Student: The target is a barstar (barnase inhibitor) domain-containing protein from Paenibacillaceae.

Target sequence: MKIIRDRDELEGTGYIEVLPGKYLGQCWNENSIYFDEEVFGYIEKSIENIFSGYDHYAFNEIHRKTWEVILEDLKTFANLLDEKVTIELINEHVYFFFGSSKVEFQQDFLNSVQRLRELIIEFVVWIKKQLTTHDYVSVLGI

Starting minibinder: MLSKEDFEKILAEVLEEFKEEVKENIKKADGEDEEEIEEIVEEILEYIVKVAEKKGPKKAEIYVKRFLQRIKDFGGSLTKGLKDFLERLKEIAQ

The predicted pose of the binder on its target:
């Protein structure tokens, strides 16, 4: 469960790219971060609930003001991720895109919860940094 | 909302654009199996039609254009990129 920061690790086109700024005609940008689809499912629900017209398979240009609401939602969710959290609460805030994803998450539950919290915090910090120099951060779907 | 004629016109343009862009990418794709690519393309064309029927031809056009941009910029295997796109079209068409 990680953010991919080196585009040389990509083994095909089946990744979500999170791009500082608007889409300007180039994919696979050096300054972007990447997610496999399973990992992005843990973040995507917050984005989809807040950004009208989100499309998993298209390019989504999301303005700073919308990101501010998304990031508050993600921080609130991250604050619920402690040793008392239930799988039912997590399932309300994330998508498990693959049939095995939820089962595997539960097999090492407390470690998975800690890694999810760290993933969300890392993503929130990164987005905030990009928004210091950009009015948009785009999600280029799979 | 769209007439049958408009649906068919948009879809035909999308299918033709996809075929032309793949043809251009084959010229750059040294060492790839053209017969395998052609088989994958035939299946992709079928699924573009299914996506257009389910989501409308304008959505199919968006997905095709976005994929073509991603594959053009990827710099990796055209065959792998086309297989990835086919998998996405199958998901959308479900």
């Amino acid at each position: 469960m990680k953010i991919i920061r080196d585009r040389d690790e990509l083994e095909g086109t089946g990744y979500i790219e999170v791009l500082p700024g608007k889409y300007l005609g180039q994919c696979w940008n050096e300054n972007s971060i990447y997610f496999d689809e399973e990992v992005f499912g843990y973040i995507e629900k917050s984005i989809e609930n807040i950004f009208s017209g989100y499309d998993h398979y298209a390019f989504n240009e999301i303005h700073r003001k919308t990101w501010e609401v998304i990031l508050e939602d993600l921080k609130t969710f991250a604050n619920l991720l402690d040793e008392k959290v239930t799988i039912e609460l997590i399932n309300e805030h994330v998508y498990f895109f693959f049939g095995s994803s939820k089962v595997e998450f539960q097999q090492d539950f407390l470690n998975s919860v800690q890694r999810l919290r760290e993933l969300i915090i890392e993503f929130v910090v990164w987005i905030k940094k990009q928004l210091t120099t950009h009015d948009y951060v785009s999600v280029l779907g799979i | 909302m769209l007439s049958k004629e408009d649906f068919e016109k948009i879809l035909a343009e999308v299918l033709e654009e996809f075929k032309e862009e793949v043809k251009e990418n084959i010229k750059k794709a040294d060492g790839e199996d053209e017969e395998e690519i052609e088989e994958i393309v035939e299946e992709i064309l079928e699924y573009i039609v299914k996506v257009a029927e389910k989501k409308g031809p304008k959505k199919a056009e968006i997905y095709v254009k976005r994929f073509l941009q991603r594959i053009k910029d990827f710099g990796g295997s055209l065959t792998k990129g086309l297989k990835d796109f086919l998998e996405r079209l199958k998901e959308i068409a479900q």

All structures and outcomes here are computed predictions about the binding interface, not measurements.

What does R66W/R70M do in the binder's third helix?

Tutor: It scores far below the starting design. The binder's Arg66 rests on target Phe59, while its Arg70 lies against target Cys27, Trp28 and Phe59 and hydrogen-bonds to the Gly141 backbone. The mutant cannot be placed reliably on the target, so its contacts are unknown, and neither mutation can be blamed alone.

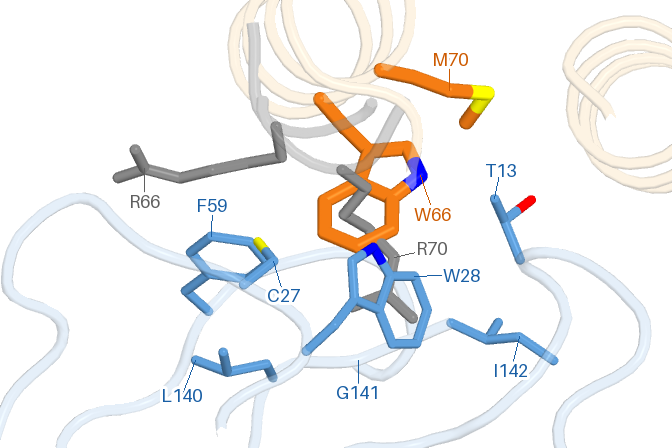
R66W/R70M laid onto the earlier design's pose, with old side chains gray, new ones orange and target residues, including Trp28, Phe59 and Gly141, blue. Here and below, any dashes link polar atoms that lie close in one sampled model; the discussion ignores those that don't recur across predictions.

Student: What about F67Y, in the same helix?

Tutor: It is predicted to boost binding greatly and becomes the running best. The binder's Phe67 has no steady partner, whereas Tyr67 sits against target Thr13 and Ile142 and hydrogen-bonds to both the side chain and backbone of Thr13. The added hydroxyl probably anchors the ring to this polar loop.

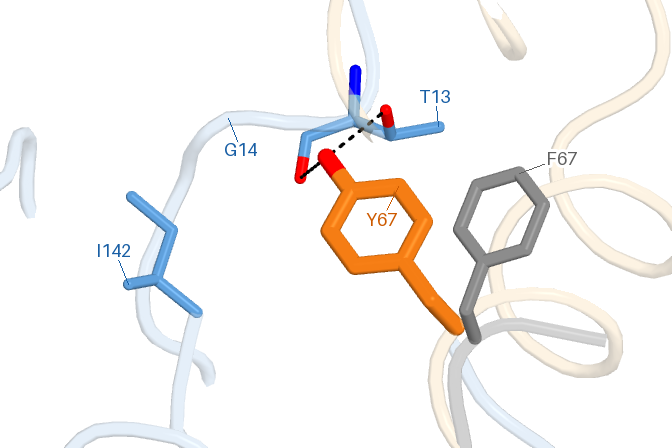
F67Y beside target Thr13, Gly14 and Ile142.

Student: And R66N on top of that?

Tutor: This scores above the running best and is carried forward. Both arginine and asparagine lean on Phe59 in a target strand, so the contacts don't explain the gain.

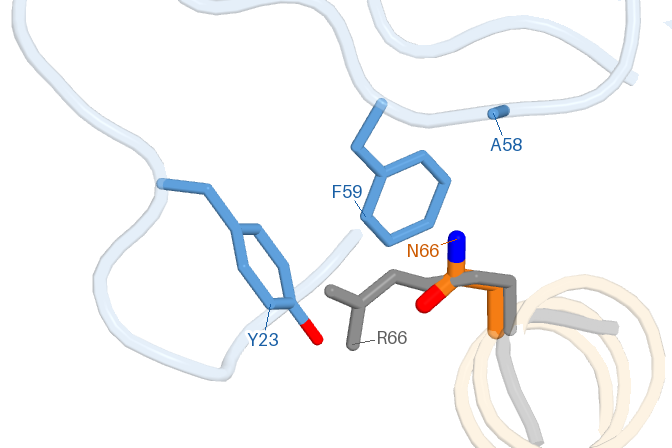
R66N with target Tyr23, Ala58 and Phe59.

Student: How does L2S/D73N fare?

Tutor: The predicted effect is strongly negative. Binder position 2, in a loop, has no steady target contact either way. In helix 3, the binder's Asp73 fits against target Gln26 and Cys27 and hydrogen-bonds to the Cys27 backbone, but Asn73 only grazes that loop. Binder Tyr67 also loses some contacts. Position 73 is the likelier cause, though the pair doesn't isolate it.

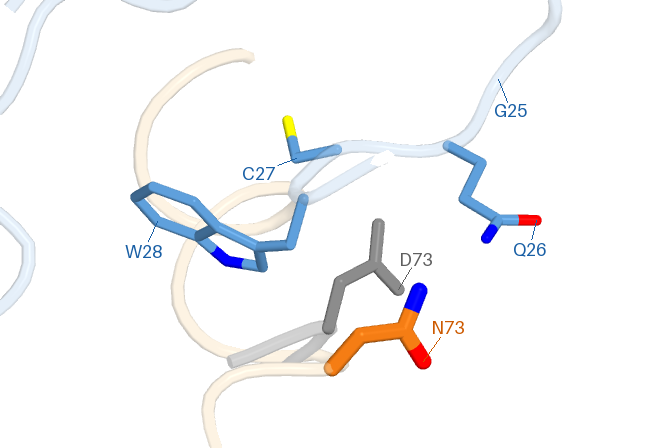
D73N near target Gln26, Cys27 and Trp28.

Student: What happens with Y63H in helix 3?

Tutor: It is predicted to diminish binding. The binder's Tyr63 touches target Asp55 and Tyr57 and hydrogen-bonds to Asp55. Histidine stays on Tyr57 and bonds to its backbone, but seems too short to reach the aspartate.

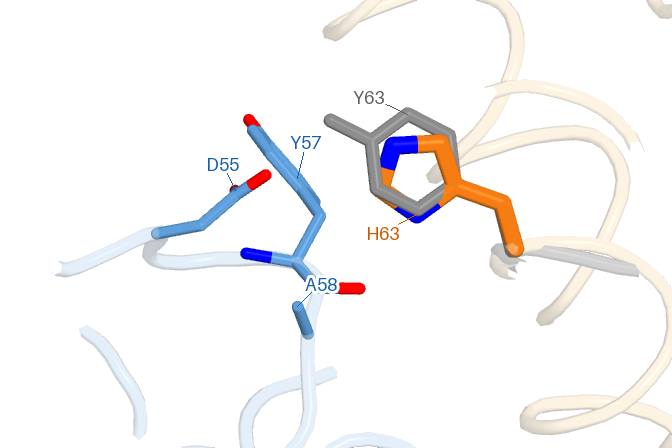
Y63H with target Asp55, Tyr57 and Ala58.

Student: And R70G/F74V, both in that helix?

Tutor: That design scores far below the running best. The binder's Arg70 hydrogen-bonds to the target backbone at Thr13, Tyr15 and Gly141, and its Phe74 covers the target loop from Leu10 to Thr13, plus Trp28. Shrinking both leaves no dependable bound arrangement, perhaps because too much contact surface disappears.

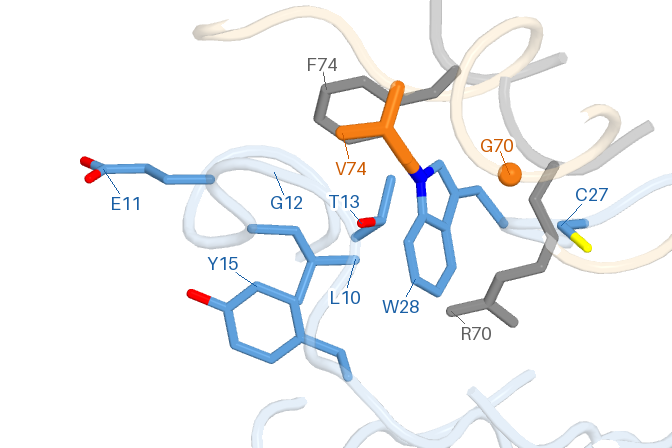
R70G/F74V with target Leu10 through Thr13, Tyr15 and Trp28.

Student: What does R70W do alone?

Tutor: It is predicted to destabilize the complex severely. The binder's Trp70 reaches target Glu17 and Tyr34 and keeps the bond to Gly141, but loses those to the Thr13 and Tyr15 backbones. A rigid, bulky ring probably suits this cluster of backbone groups less well than a flexible hydrogen-bond donor.

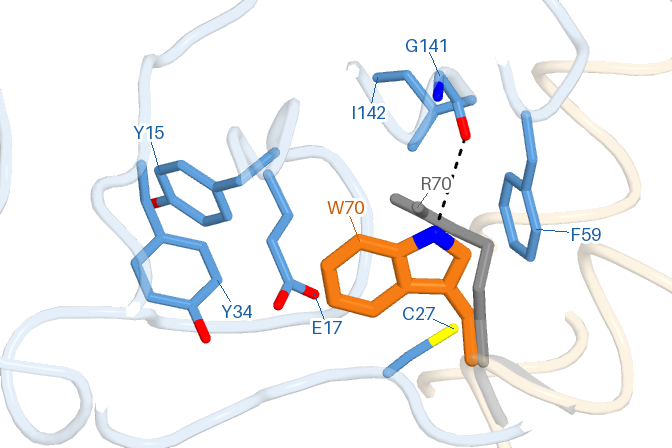
R70W among target Tyr15, Glu17, Tyr34 and Gly141.

Student: How about D73T?

Tutor: The predicted effect is large and negative. The binder's Thr73 merely brushes target Cys27 and Trp28, and the bond to the Cys27 backbone vanishes. Since asparagine loses it too, this site seems to favor aspartate's carboxylate, a strong acceptor for a backbone NH.

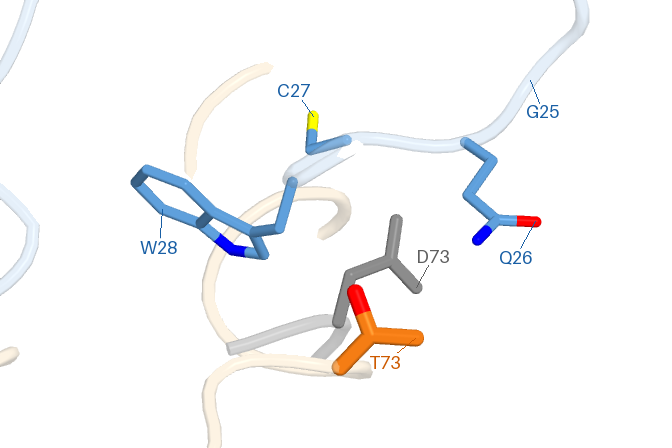
D73T beside target Gly25 through Trp28.

Student: What comes of reversing a charge with R70E?

Tutor: It scores below the running best. The binder's Glu70 still lies against target Cys27, Trp28 and Phe59, and its main chain still bonds to Trp28. The bonds to the target backbone are gone, presumably because a carboxylate cannot donate hydrogen bonds to carbonyl oxygens.

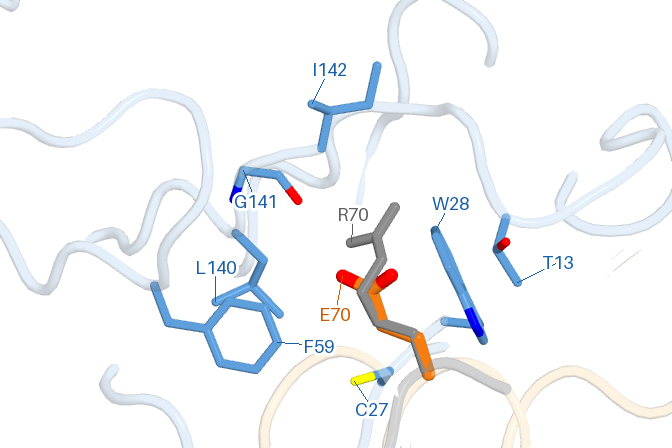
R70E with target Thr13, Trp28, Phe59 and Gly141.

Student: And R70K/F74Q?

Tutor: It scores about level with the running best, which stays. The binder's Lys70 bonds to the target backbone at Thr13, Gly141 and Ile142, much as arginine bonds in this region. Its Gln74 keeps target Gly12, Thr13 and Trp28 but gives up Leu10 and Glu11. Both mutations may be neutral, or they may offset each other.

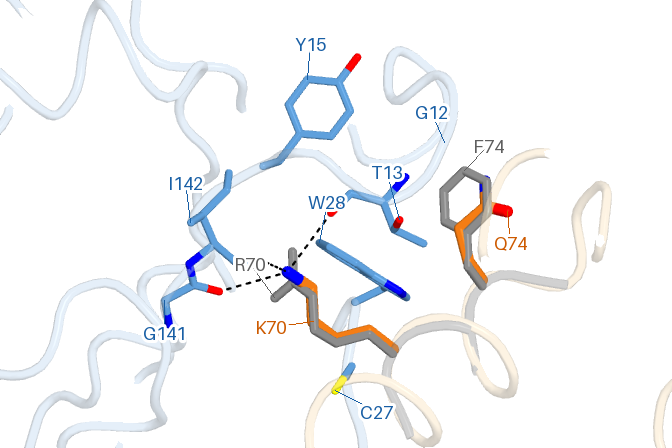
R70K/F74Q near target Gly12, Thr13, Trp28 and Ile142.

Student: What about D84H, in the binder's fourth helix?

Tutor: This is predicted to destabilize the complex. Aspartate and histidine both hydrogen-bond to target Thr13, so the contacts offer no clear reason.

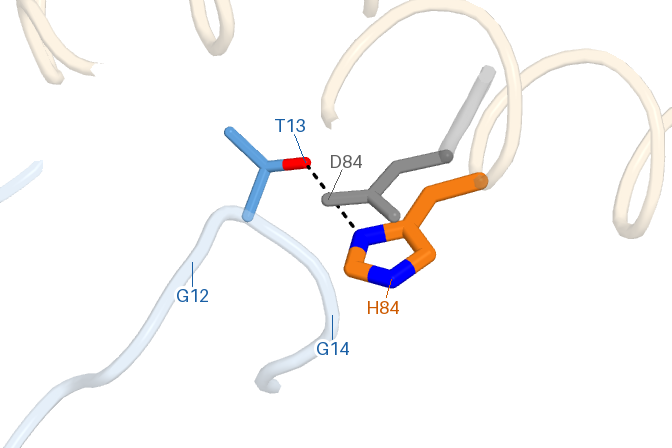
D84H beside target Gly12, Thr13 and Gly14.

Student: How does Q69M/R88S do, across helices 3 and 4?

Tutor: Its predicted effect is negative. Binder position 69 shifts from target Cys27 to Gly25. The binder's Ser88 touches target Tyr57 and bonds to the Ile142 backbone, but lacks arginine's salt bridge to target Glu37. Binder Tyr67 also loses part of its hold on target Thr13 and Ile142, so no single cause stands out.

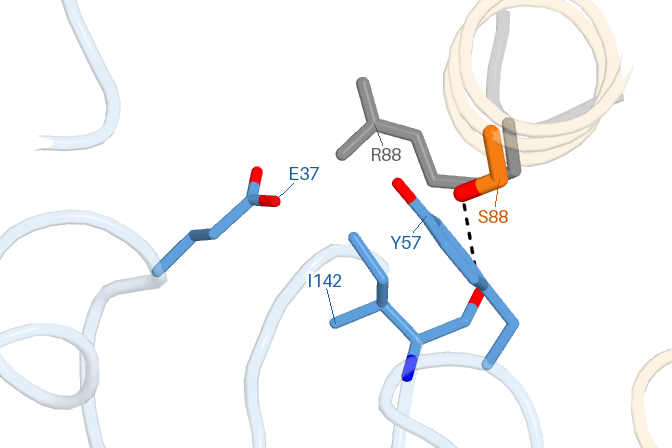
R88S with target Glu37, Tyr57 and Ile142.

Student: And N66V/E91V?

Tutor: It scores below the running best. The binder's Val66 meets target Phe59, as asparagine does. In helix 4, the binder's Glu91 presses on target Tyr57 and hydrogen-bonds to it, while Val91 hardly reaches it. That loss may outweigh relief from the nearby negative charge of target Glu37, though position 66 could contribute.

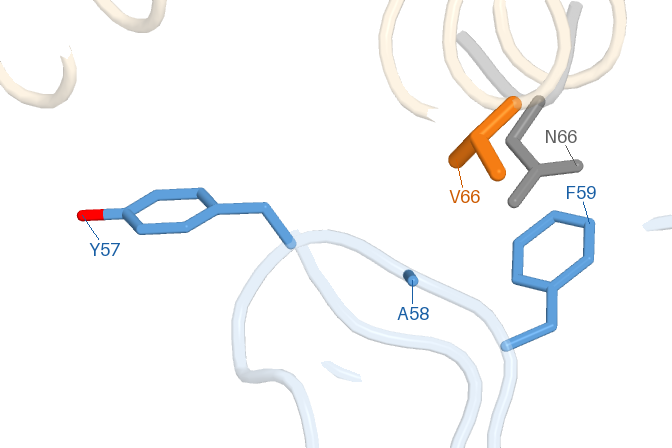
N66V near target Tyr57, Ala58 and Phe59.

Student: What does R70G/F74W give?

Tutor: Predicted binding is about unchanged, and the running best stays. The binder's Gly70 retains only its main-chain bond to target Trp28, while its Trp74 lies along target Glu11 to Thr13 and bonds to the Leu10 backbone. This design differs from R70G/F74V only at position 74, so the large indole apparently compensates for the missing arginine where valine cannot.

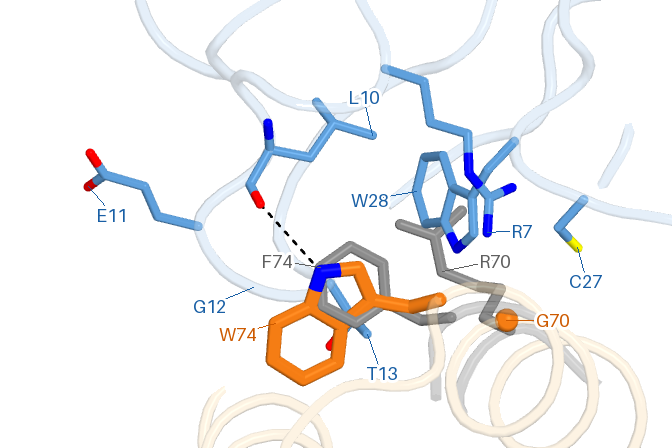
R70G/F74W with target Arg7, Leu10 through Thr13 and Trp28.

Student: How about R70K/R88V?

Tutor: The pair is predicted to stabilize the complex and becomes the running best. The binder's Lys70 bonds to the target backbone at Thr13, Tyr15, Gly141 and Ile142. Its Val88 gives up the salt bridge to target Glu37 but nestles against Tyr57 and Ile142. An ammonium group among backbone oxygens and a compact nonpolar contact could both help, and neither is isolated here.

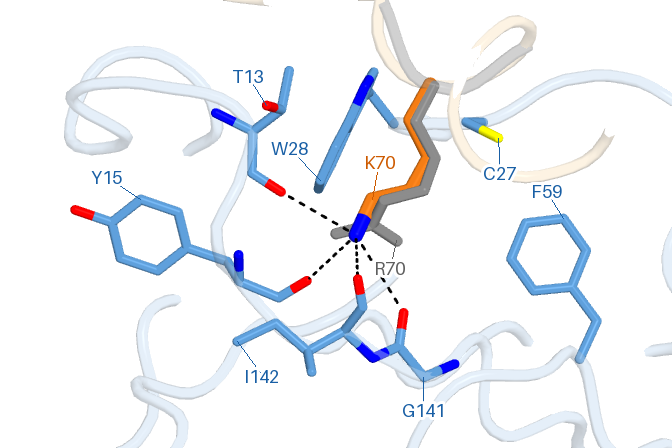
R70K among target Thr13, Tyr15, Gly141 and Ile142.

Student: From there, what does K70V do?

Tutor: It is predicted to diminish binding. The binder's Val70 still contacts target Cys27, Trp28 and Phe59, but its hydrocarbon side chain makes none of lysine's bonds to the target backbone, which probably accounts for the drop.

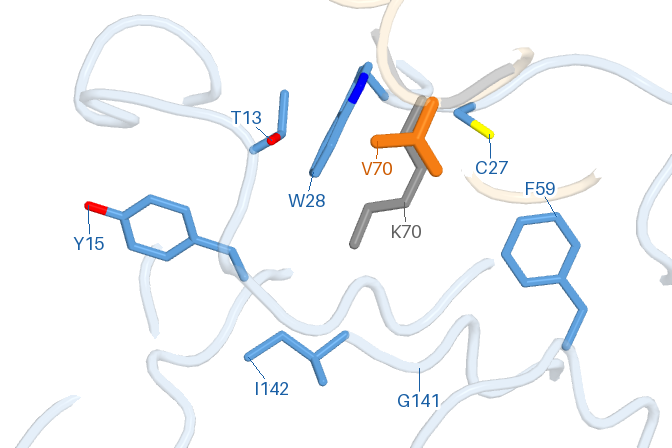
K70V with target Thr13, Cys27, Trp28 and Phe59.

Student: And K59H, in helix 3?

Tutor: The predicted effect is roughly neutral, and the mutation is not kept. The binder's Lys59 forms a salt bridge with target Asp55, which histidine scarcely touches. That bridge seems to add little, as is common for charge pairs exposed to water.

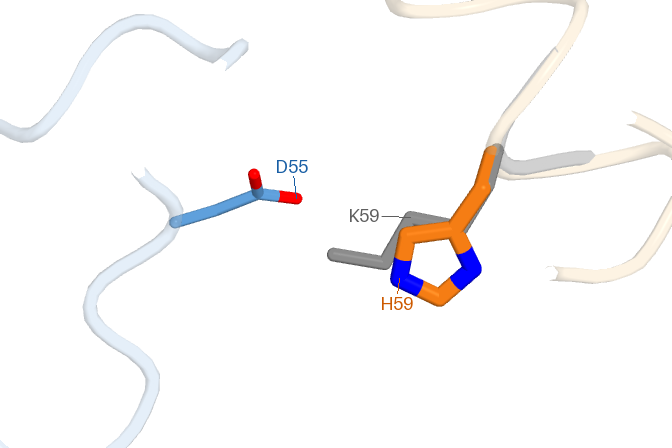
K59H beside target Asp55.

Student: What happens with Q69L?

Tutor: It scores on a par with the running best, so glutamine stays. The binder's Gln69 bonds to the backbone of target Gly25 and rests on Cys27, whereas leucine only skims target Tyr23 and Cys27. Those glutamine contacts appear dispensable.

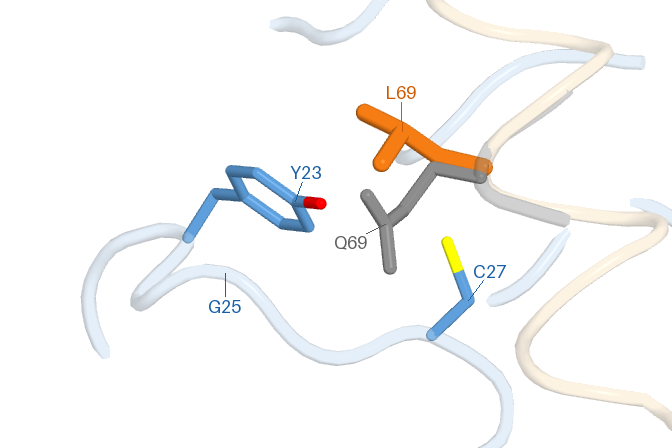
Q69L near target Tyr23, Gly25 and Cys27.

Student: How does D84E fare?

Tutor: Predicted binding is essentially the same, and aspartate stays. The binder's Glu84 preserves the bonds to the side chain and backbone of target Thr13 and adds contact with Gly12, while its Lys80 gains a bond to the target Glu11 backbone. Either length of carboxylate seems to serve.

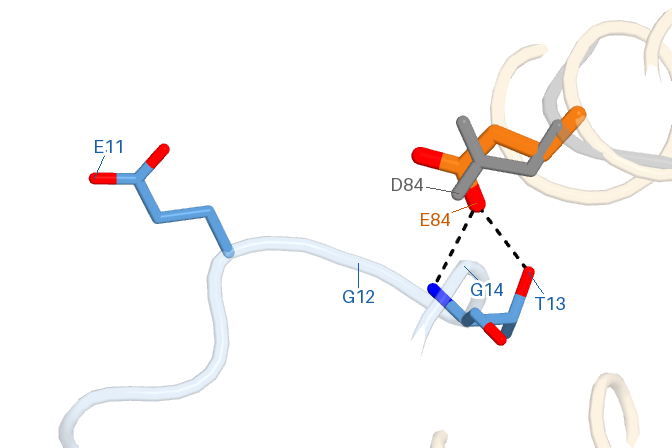
D84E with target Glu11 through Gly14.

Student: Which design ranks highest overall?

Tutor: The one carrying R66N/F67Y/R70K/R88V, which scores far above the start and has a confidently predicted interface.

Its sequence: MLSKEDFEKILAEVLEEFKEEVKENIKKADGEDEEEIEEIVEEILEYIVKVAEKKGPKKAEIYVKNYLQKIKDFGGSLTKGLKDFLEVLKEIAQ

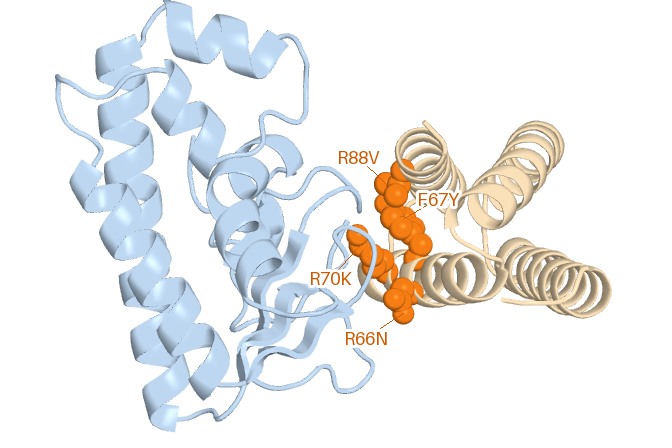
The whole final complex, with the target pale blue, the binder pale orange and side chains that differ from the start as orange spheres.

Student: So what does this target want from a binder?

Tutor: The predictions favor hydrogen bonds to the target's loops, especially their backbone, delivered mainly from the binder's third helix. That means tyrosine at binder position 67 for target Thr13, aspartate at 73 for target Cys27, and tyrosine at 63 for target Asp55. At binder position 70 they favor a flexible, positive donor, lysine or arginine, although glycine is tolerated alongside tryptophan at 74. Position 74 suits an aromatic ring over the target loop around Gly12, with glutamine acceptable alongside lysine at 70.

Elsewhere on the binder, they favor asparagine over arginine at 66 and a carboxylate at 84. On the weaker evidence of paired mutations, they also favor valine at 88 and glutamate at 91, both against target Tyr57. Binder positions 59 and 69 look more forgiving.

The predictions argue against asparagine or threonine at binder position 73, histidine at 63 or 84, tryptophan, glutamate or valine at 70, and shrinking 70 and 74 together.